Designing a minibinder against hydrogenase maturation factor HypA

The binder covers a surface of bacterial HypA where a helix runs beside the exposed edge of a beta sheet. The edge strand offers backbone hydrogen bonds, the groove between strand and helix is lined with hydrophobic side chains, and charged residues sit along the rim.

Target sequence: MHEASIVSGLMRILLDHAARHGVRRIASVTVKVGRLRSVEPRALIGCFEVFAEDTIAEGAELLVESVPIRGRCDDCGAEMEIAGFVFRCDRCQGGRITVTSGQELYIDSFEATDALS

Starting sequence of the 70-residue binder: NKEPLFSSLQIYVYEDGDSRIFFIRYSSPEDAEEFKEELKELLREMAGEDYTVEASVEGNYVRIDIYPNQ

Structure prediction before any mutation:
Amino acid sequence: MHEASIVSGLMRILLDHAARHGVRRIASVTVKVGRLRSVEPRALIGCFEVFAEDTIAEGAELLVESVPIRGRCDDCGAEMEIAGFVFRCDRCQGGRITVTSGQELYIDSFEATDALS
Amino acid sequence: NKEPLFSSLQIYVYEDGDSRIFFIRYSSPEDAEEFKEELKELLREMAGEDYTVEASVEGNYVRIDIYPNQ
Repeated sequence: MHEASIVSGLMRILLDHAARHGVRRIASVTVKVGRLRSVEPRALIGCFEVFAEDTIAEGAELLVESVPIRGRCDDCGAEMEIAGFVFRCDRCQGGRITVTSGQELYIDSFEATDALS
Repeated sequence: NKEPLFSSLQIYVYEDGDSRIFFIRYSSPEDAEEFKEELKELLREMAGEDYTVEASVEGNYVRIDIYPNQ
């Protein structure tokens, strides 16, 4: 249900943009999902397939890619990728980390097929 | 006829309580301003009468805020 609401909005904007630029068919869509987002990839894909029916995106492949968690230490300024959800500075061992990526959810791009009927 | 096209279009969605925020990236602030009102109406139709939809331009982005009526 949460995924359906997200996909509905994203899909409407994508289709409007594609139509305005003369795109007649979408072959694939790339979505970036931050590791901090609570989004089930399979549910996202399922919703996409449903909302794509009877549109220029019907049959398009949804490519879901992960965005790693990155942060900056507030104590020493070191920037790092946070694996395993451990928020501790690799340089100074401080625990005050400002998250700088990993919370995103966005359509990054799409690939169109320029076909005329 | 034409070769397949790759298009970079970044559409972000964020949630804050009962609010939803979309950012749509354009090539320029002028392009964002050009498409702002159409995007506002598109998302107003999606959201329905129980929600307020506001649109603005922030740099190269159209920002659409959707939140419940008071």

Every structure and every effect on binding described here is computed, not measured. The variants form a ranked series, in which each step makes one or more swaps in the current lead, the best design so far, and is compared with it. Swaps always name binder residues.

1. What does Tyr12Gln do in the binder's second strand? Predicted affinity is far lower. Tyr12 rests against the target's Tyr106, and with glutamine there the binder can no longer be placed reliably. Glutamine lacks a broad aromatic face, which suggests that the contact between the rings helps hold the two strands together. The starting design remains the current lead.

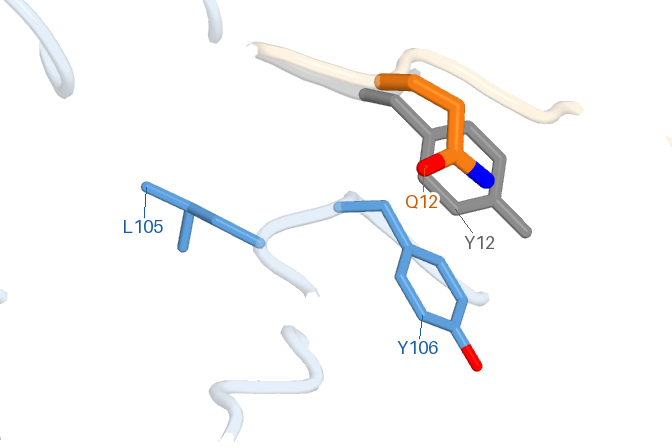
Tyr12Gln is shown beside target Leu105 and Tyr106, with the old side chain in gray, the new one in orange and the target's residues in blue. Throughout, dashed lines are the polar contacts of just the one model drawn; the text goes by what most predictions agree on, which may be fewer bonds.

2. How does the binder fare with Leu9His in a loop and Tyr12Trp in the second strand? Computed binding goes down sharply, and neither swap is kept. Leu9 lies against target His17 and Phe110 and makes a backbone hydrogen bond with Asp108, while Tyr12 meets target Tyr106. The variant has no dependable bound structure. Histidine may be too polar for its site, or tryptophan too large, but the two effects cannot be separated.

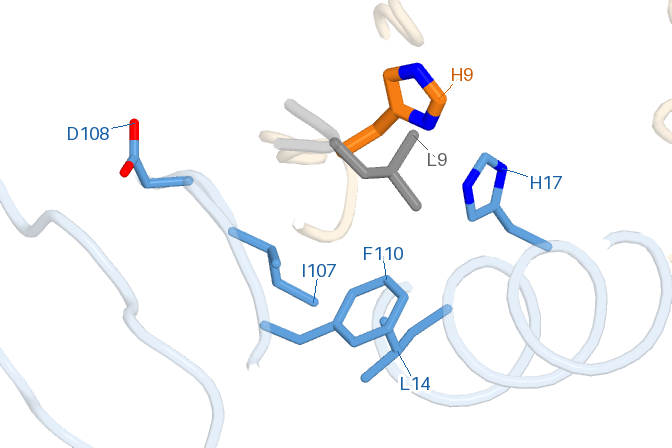
Leu9His is laid onto the earlier design's pose, among target Leu14, His17, Ile107, Asp108 and Phe110.

3. What follows from Ile11Thr and Tyr12Asp in the second strand, with Phe35Trp in the helix? The set is expected to reduce affinity greatly and is dropped. Ile11 reaches into the groove among target Leu10, Ile13, Leu14 and Ile107, Tyr12 covers target Tyr106, and Phe35 touches target Arg20. Where the variant would sit is uncertain. Putting small polar residues at both strand positions plausibly removes much of the hydrophobic contact, though the tryptophan may also contribute.

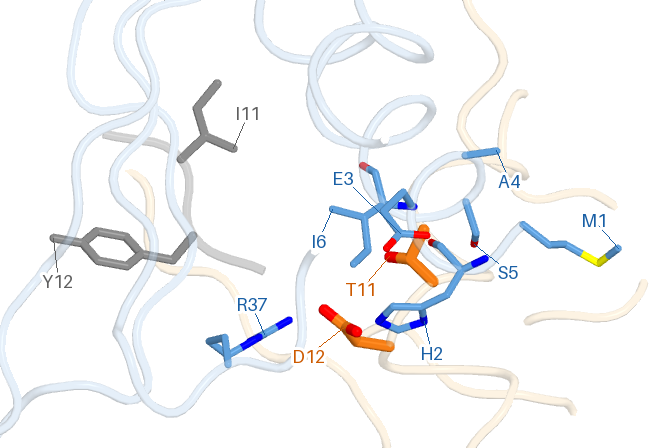
Ile11Thr and Tyr12Asp are overlaid on the earlier design's pose, with target Met1 through Ile6 and Arg37 drawn.

4. What is the effect of Ser8Ala in a loop, Val13Ile in the second strand and Met46Tyr in the helix? Predicted affinity is about the same, so the current lead stands. Position 8 has little contact in either form. Ile13 keeps valine's contacts with target Leu10 and Leu105 and adds Ile6, but loses a hydrogen bond to Arg37. Tyr46 still covers target Gly9 and Arg12, while reaching Ser8 and bonding to the backbone of Ser5. The added contacts bring no net gain.

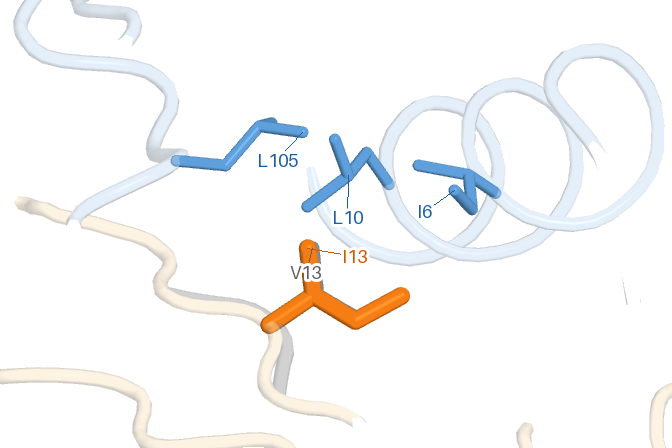
Val13Ile appears with target Ile6, Leu10 and Leu105.

5. Where do Leu5Ile and Glu15Ile in the strands, plus Leu43Phe in the helix, take the design? They are computed to be strongly unfavorable and are set aside. In the current lead, Leu5 pairs its backbone with target Ala112, Glu15 forms a salt bridge with target Arg37, and Leu43 contacts target Ile13. No trustworthy complex emerges for the variant. Losing the charge pair and crowding the target helix are both possible causes.

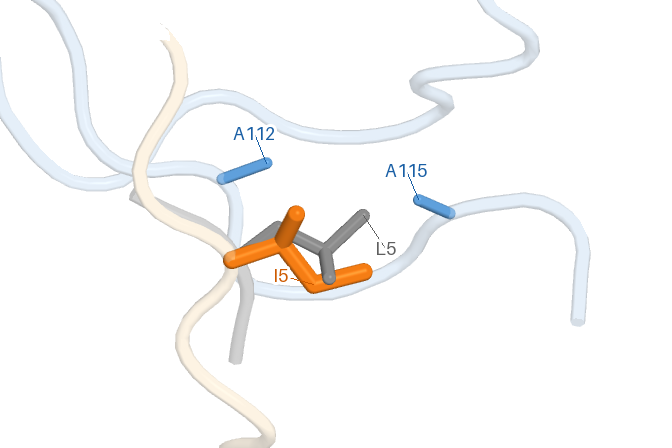
Leu5Ile is seen near target Ala112 and Ala115.

6. What happens with Glu3Arg near the amino terminus and Arg20Leu in the third strand? Predicted affinity is far higher, and this variant becomes the current lead. Glu3 only grazed target Asp114, whereas Arg3 lies against target Ala27. The binder's Leu20 keeps contact with target Ser5 but gives up the arginine's hydrogen bonds to it. The first strand also shifts: Pro4 replaces Leu5 as the backbone partner of target Ala112, Ser7 leaves target Phe110, and Phe6 reaches target Val23. This new register, or alignment of the paired strands, may explain the gain, although neither swap can be credited alone.

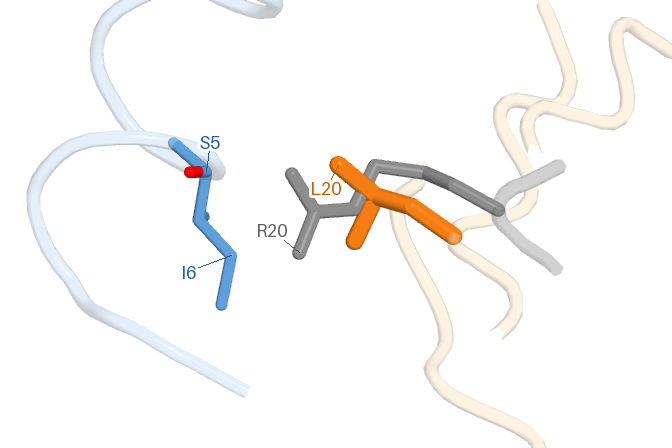
The binder's Arg20Leu is shown next to target Ser5 and Ile6.

7. How do the helix swaps Phe35Tyr and Met46Gln compare with the current lead? Computed binding hardly moves, and they are not carried forward. Tyr35 loses the steady contact that phenylalanine had with target Arg20. Gln46 retains target Arg12 but lets go of Ser8 and Gly9. These rim contacts therefore seem to contribute little.

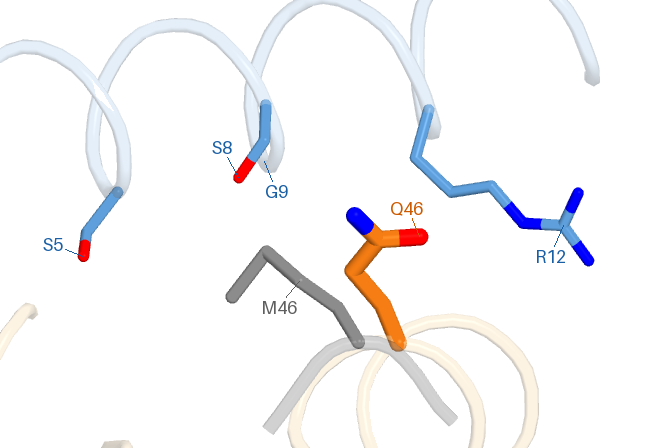
Met46Gln is drawn with target Ser5, Ser8, Gly9 and Arg12.

8. What comes of Phe6Asn in the first strand and Gln10Asn in the second? The pair is expected to reduce affinity, so the current lead stays. Phe6 nestles among target His21, Val23, Phe110 and Ala112, while Asn6 merely brushes Phe110. Gln10 touches target Tyr106 and hydrogen-bonds to Asp108, and the shorter asparagine keeps neither interaction. Binder Arg3 and Pro4 also lose their hold on target Ala27 and Ala112, suggesting that the whole amino-terminal segment loosens.

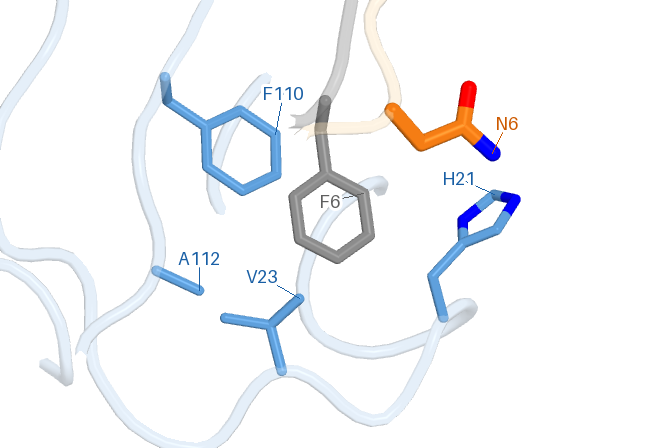
Phe6Asn is shown with target His21, Val23, Phe110 and Ala112.

9. What about Tyr12Phe in the second strand together with Met46Tyr in the helix? Predicted affinity is essentially unchanged, and the swaps are not adopted. Phe12 meets target Tyr106 as tyrosine did, so the ring appears to matter more than its hydroxyl. Tyr46 keeps methionine's contacts and again bonds to the backbone of target Ser5, and binder Glu38 settles against target Arg20, with no evident benefit.

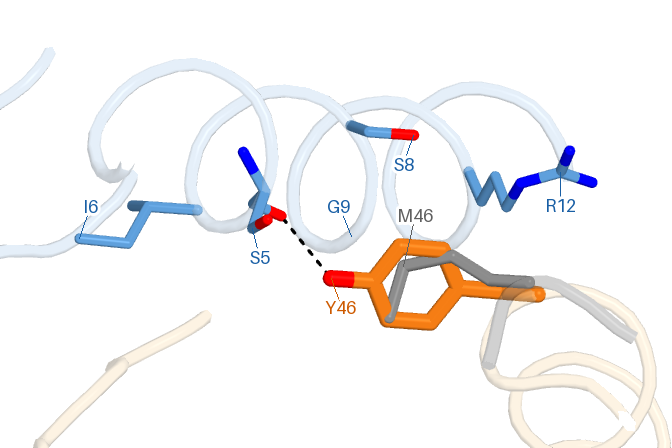
Met46Tyr appears alongside target Ser5, Ile6, Ser8, Gly9 and Arg12.

10. What does Pro4Ile do in the first strand? Computed binding goes up, and the swap joins the current lead. Ile4 keeps the backbone hydrogen bond with target Ala112, though not proline's packing against it, and binder Arg3 now reaches target Thr113. Proline has a constrained backbone and no amide hydrogen, so the gain may come from a residue better suited to a strand.

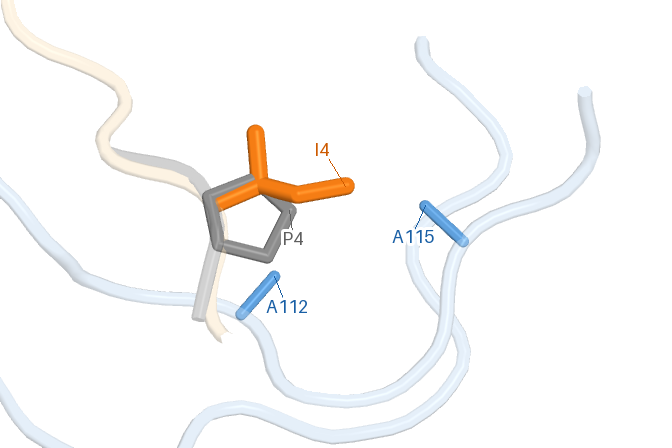
Pro4Ile is drawn beside target Ala112 and Ala115.

11. How does the design respond to Phe35Leu in the helix? The swap is computed to be about neutral and is not retained. Leucine lies against target Arg20 as phenylalanine did, so this contact does not seem to need a ring. Elsewhere, binder Glu15 picks up a contact with target His2.

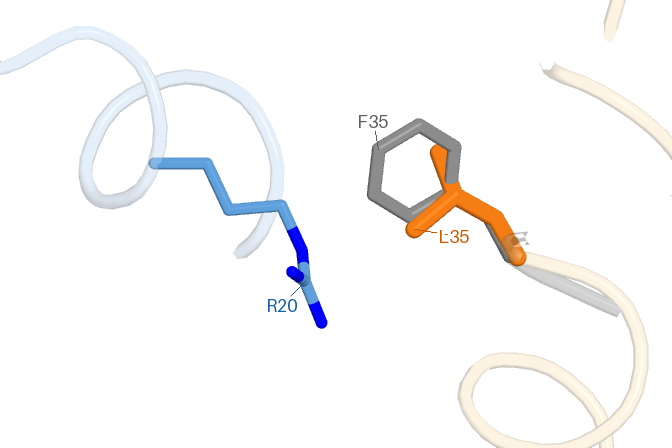
Phe35Leu is shown with the target's Arg20.

12. What is the result of Asp31Glu, also in the helix? Predicted affinity stays level, leaving the current lead in place. The swap preserves the negative charge and lengthens the side chain, but neither form touches the target steadily. Binder Arg3 gains packing against target Glu111, to no clear effect.

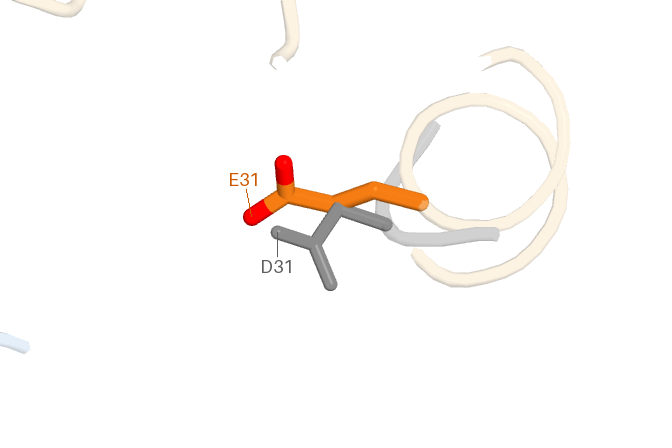
Asp31Glu is shown with no target residue close enough to be drawn.

13. What happens when the first strand carries Leu5Gly? Computed binding goes down steeply, and leucine stays. Leu5 only skims target Ser109, Phe110 and Glu111, so its direct contacts do not explain the loss. However, Gly5 pairs with target Ala112 and Ser7 returns to target Phe110, as in the starting design. Meanwhile Arg3 loses target Ala27 and Thr113, and Phe6 loses target Val23. Flexible glycine probably lets the strand slip toward its earlier register.

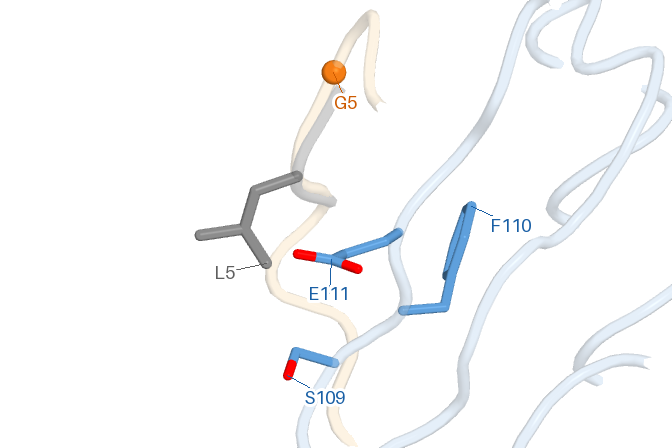
Leu5Gly appears near target Ser109, Phe110 and Glu111.

14. How do Arg3Asn and Ile4Arg near the amino terminus fare with Tyr14Met in the second strand? Predicted affinity is lower, and none is kept. Asn3 loses arginine's contacts with target Ala27 and Thr113 and its salt bridge to Glu111. Arg4 takes over that bridge and touches Thr113, but the backbone bond with target Ala112 passes to Leu5, and Phe6 comes away from target Val23 and Phe110. Position 14 has little contact before or after. The relocated salt bridge apparently cannot make up for a shifted strand.

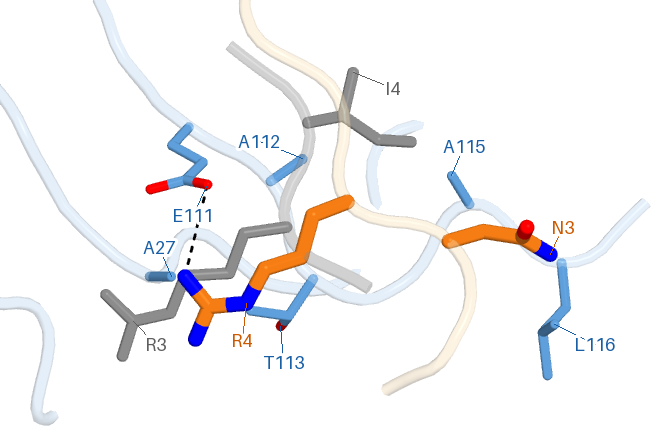
Arg3Asn and Ile4Arg are shown with the old binder laid onto the new pose, near target Ala27, Glu111, Ala112 and Thr113.

15. What do Lys2Leu in the opening loop and Leu42Asp in the helix bring? They are computed to be unfavorable, so the current lead holds. Position 2 remains at the fringe of target Ala112 and Thr113. Leu42 lies across target Arg12, Ile13 and Asp16, whereas Asp42 gives up that packing and puts a negative charge near Asp16. This is the likelier cause, even though target Arg12 gains a hydrogen bond with Asp42 and a salt bridge with binder Glu45.

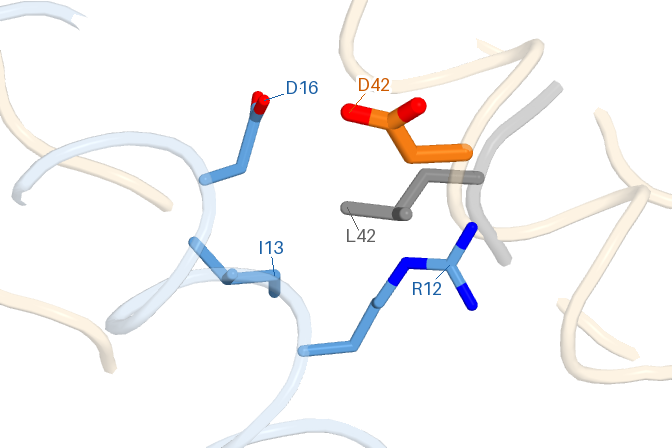
Leu42Asp is drawn with target Arg12, Ile13 and Asp16.

16. What is the outcome of Arg3Tyr in the opening loop, Ile11Phe in the second strand and Leu42His in the helix? Together they are expected to reduce affinity by a large margin, and they are discarded. The swaps affect Arg3's salt bridge with target Glu111, Ile11's seat in the groove and Leu42's packing on the target helix. The variant's placement is too uncertain to reveal new contacts. Phenylalanine may overfill the groove, but this step does not isolate it.

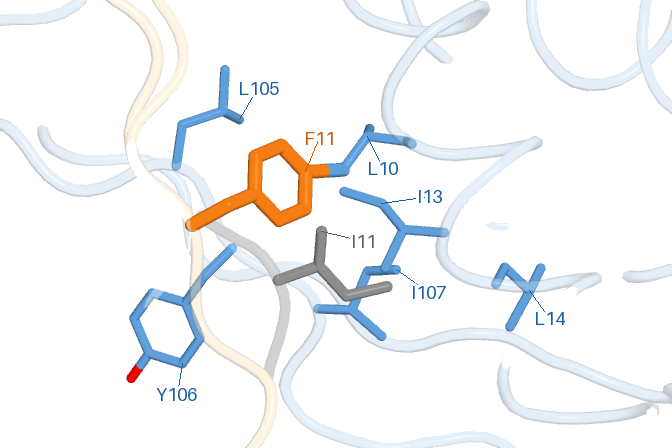
Ile11Phe is shown among target Leu10, Ile13, Leu14, Leu105, Tyr106 and Ile107.

17. What does Ile4Leu do in the first strand? Computed binding is much the same, and the current lead is unchanged. Leucine makes the same backbone hydrogen bond with target Ala112, while binder Arg3 loses contact with target Thr113. This fits a position that works mainly through its backbone.

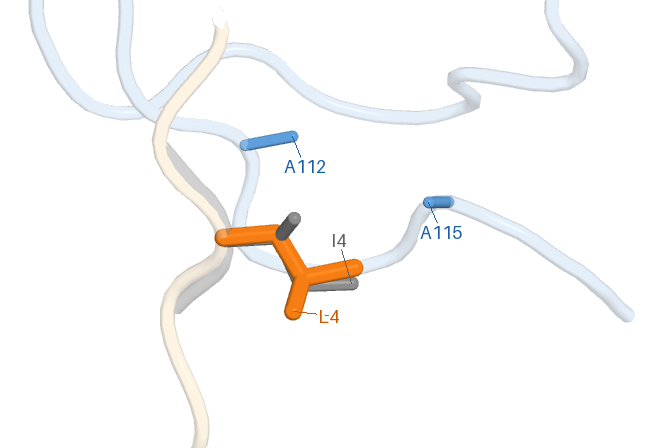
Ile4Leu appears beside target Ala112 and Ala115.

18. What happens when Ile4Leu in the first strand is combined with Asp31Glu and Phe35Leu in the helix? The combination is expected to enhance affinity and becomes the current lead, although each swap alone made no clear difference. Leu4 keeps the backbone bond to target Ala112, Leu35 stays against target Arg20, and Glu31 now just reaches target His21. Binder Arg3 adds packing against target Glu111, while Leu42 loses target Ile13. Small effects may be adding up, but the contacts offer no clear explanation.

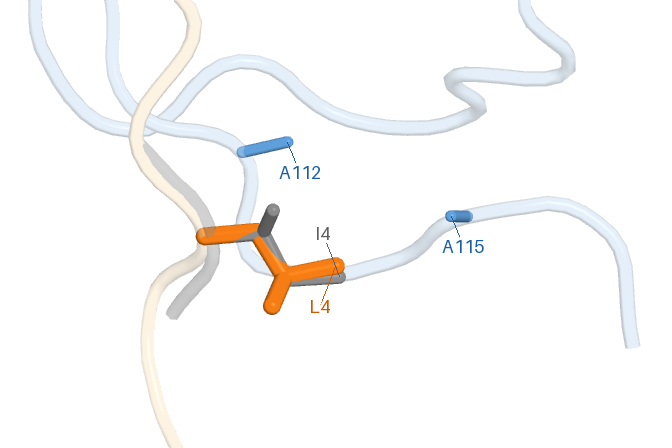
The Ile4Leu swap of this combination is drawn with target Ala112 and Ala115.

The best design overall is the one from step 18, with a confidently modelled interface and far higher predicted affinity than the start. It carries Glu3Arg, Pro4Leu, Arg20Leu, Asp31Glu and Phe35Leu.

Final sequence: NKRLLFSSLQIYVYEDGDSLIFFIRYSSPEEAEELKEELKELLREMAGEDYTVEASVEGNYVRIDIYPNQ

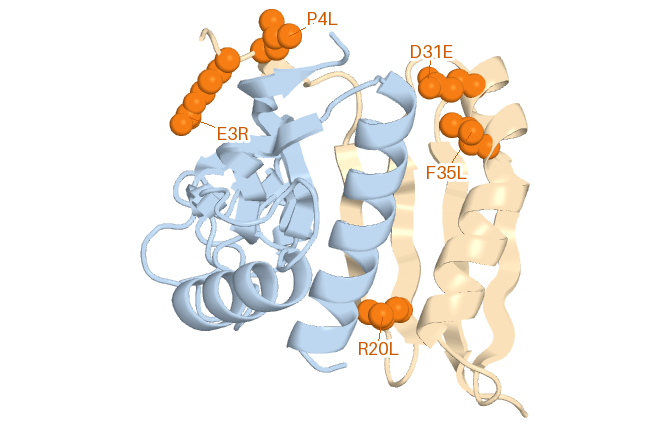
The whole final complex is shown with the target in pale blue, the binder in pale orange and the side chains that differ from the start as orange spheres.

What, then, does HypA want from a binder? The predictions favor one that pairs with the target's edge strand, through backbone hydrogen bonds from binder positions 4, 6, 11 and 13 to target Ala112, Phe110, Ile107 and Leu105, respectively. Along those binder strands they favor branched hydrophobic residues at 11 and 13 to fill the groove, tyrosine or phenylalanine at 12 against target Tyr106, phenylalanine at 6, and a glutamine at 10 that reaches target Asp108. Leucine or isoleucine at 4 and leucine at 5 appear to support the preferred register.

Over the target helix, the favored surface is hydrophobic, built from binder Leu20, Phe22, Ile24, Leu39, Leu42 and Leu43. At the rim, binder Arg3, Glu15 and Glu38 meet opposite charges on target Glu111, Arg37 and Arg20, while binder positions 35 and 46 tolerate several side chains. The predictions most directly disfavor glycine at 5 and glutamine at 12. With less certainty, because those swaps came in groups, they also argue against small polar residues at 6 or 11, a bulky ring at 11, and a negative charge at 42 beside target Asp16.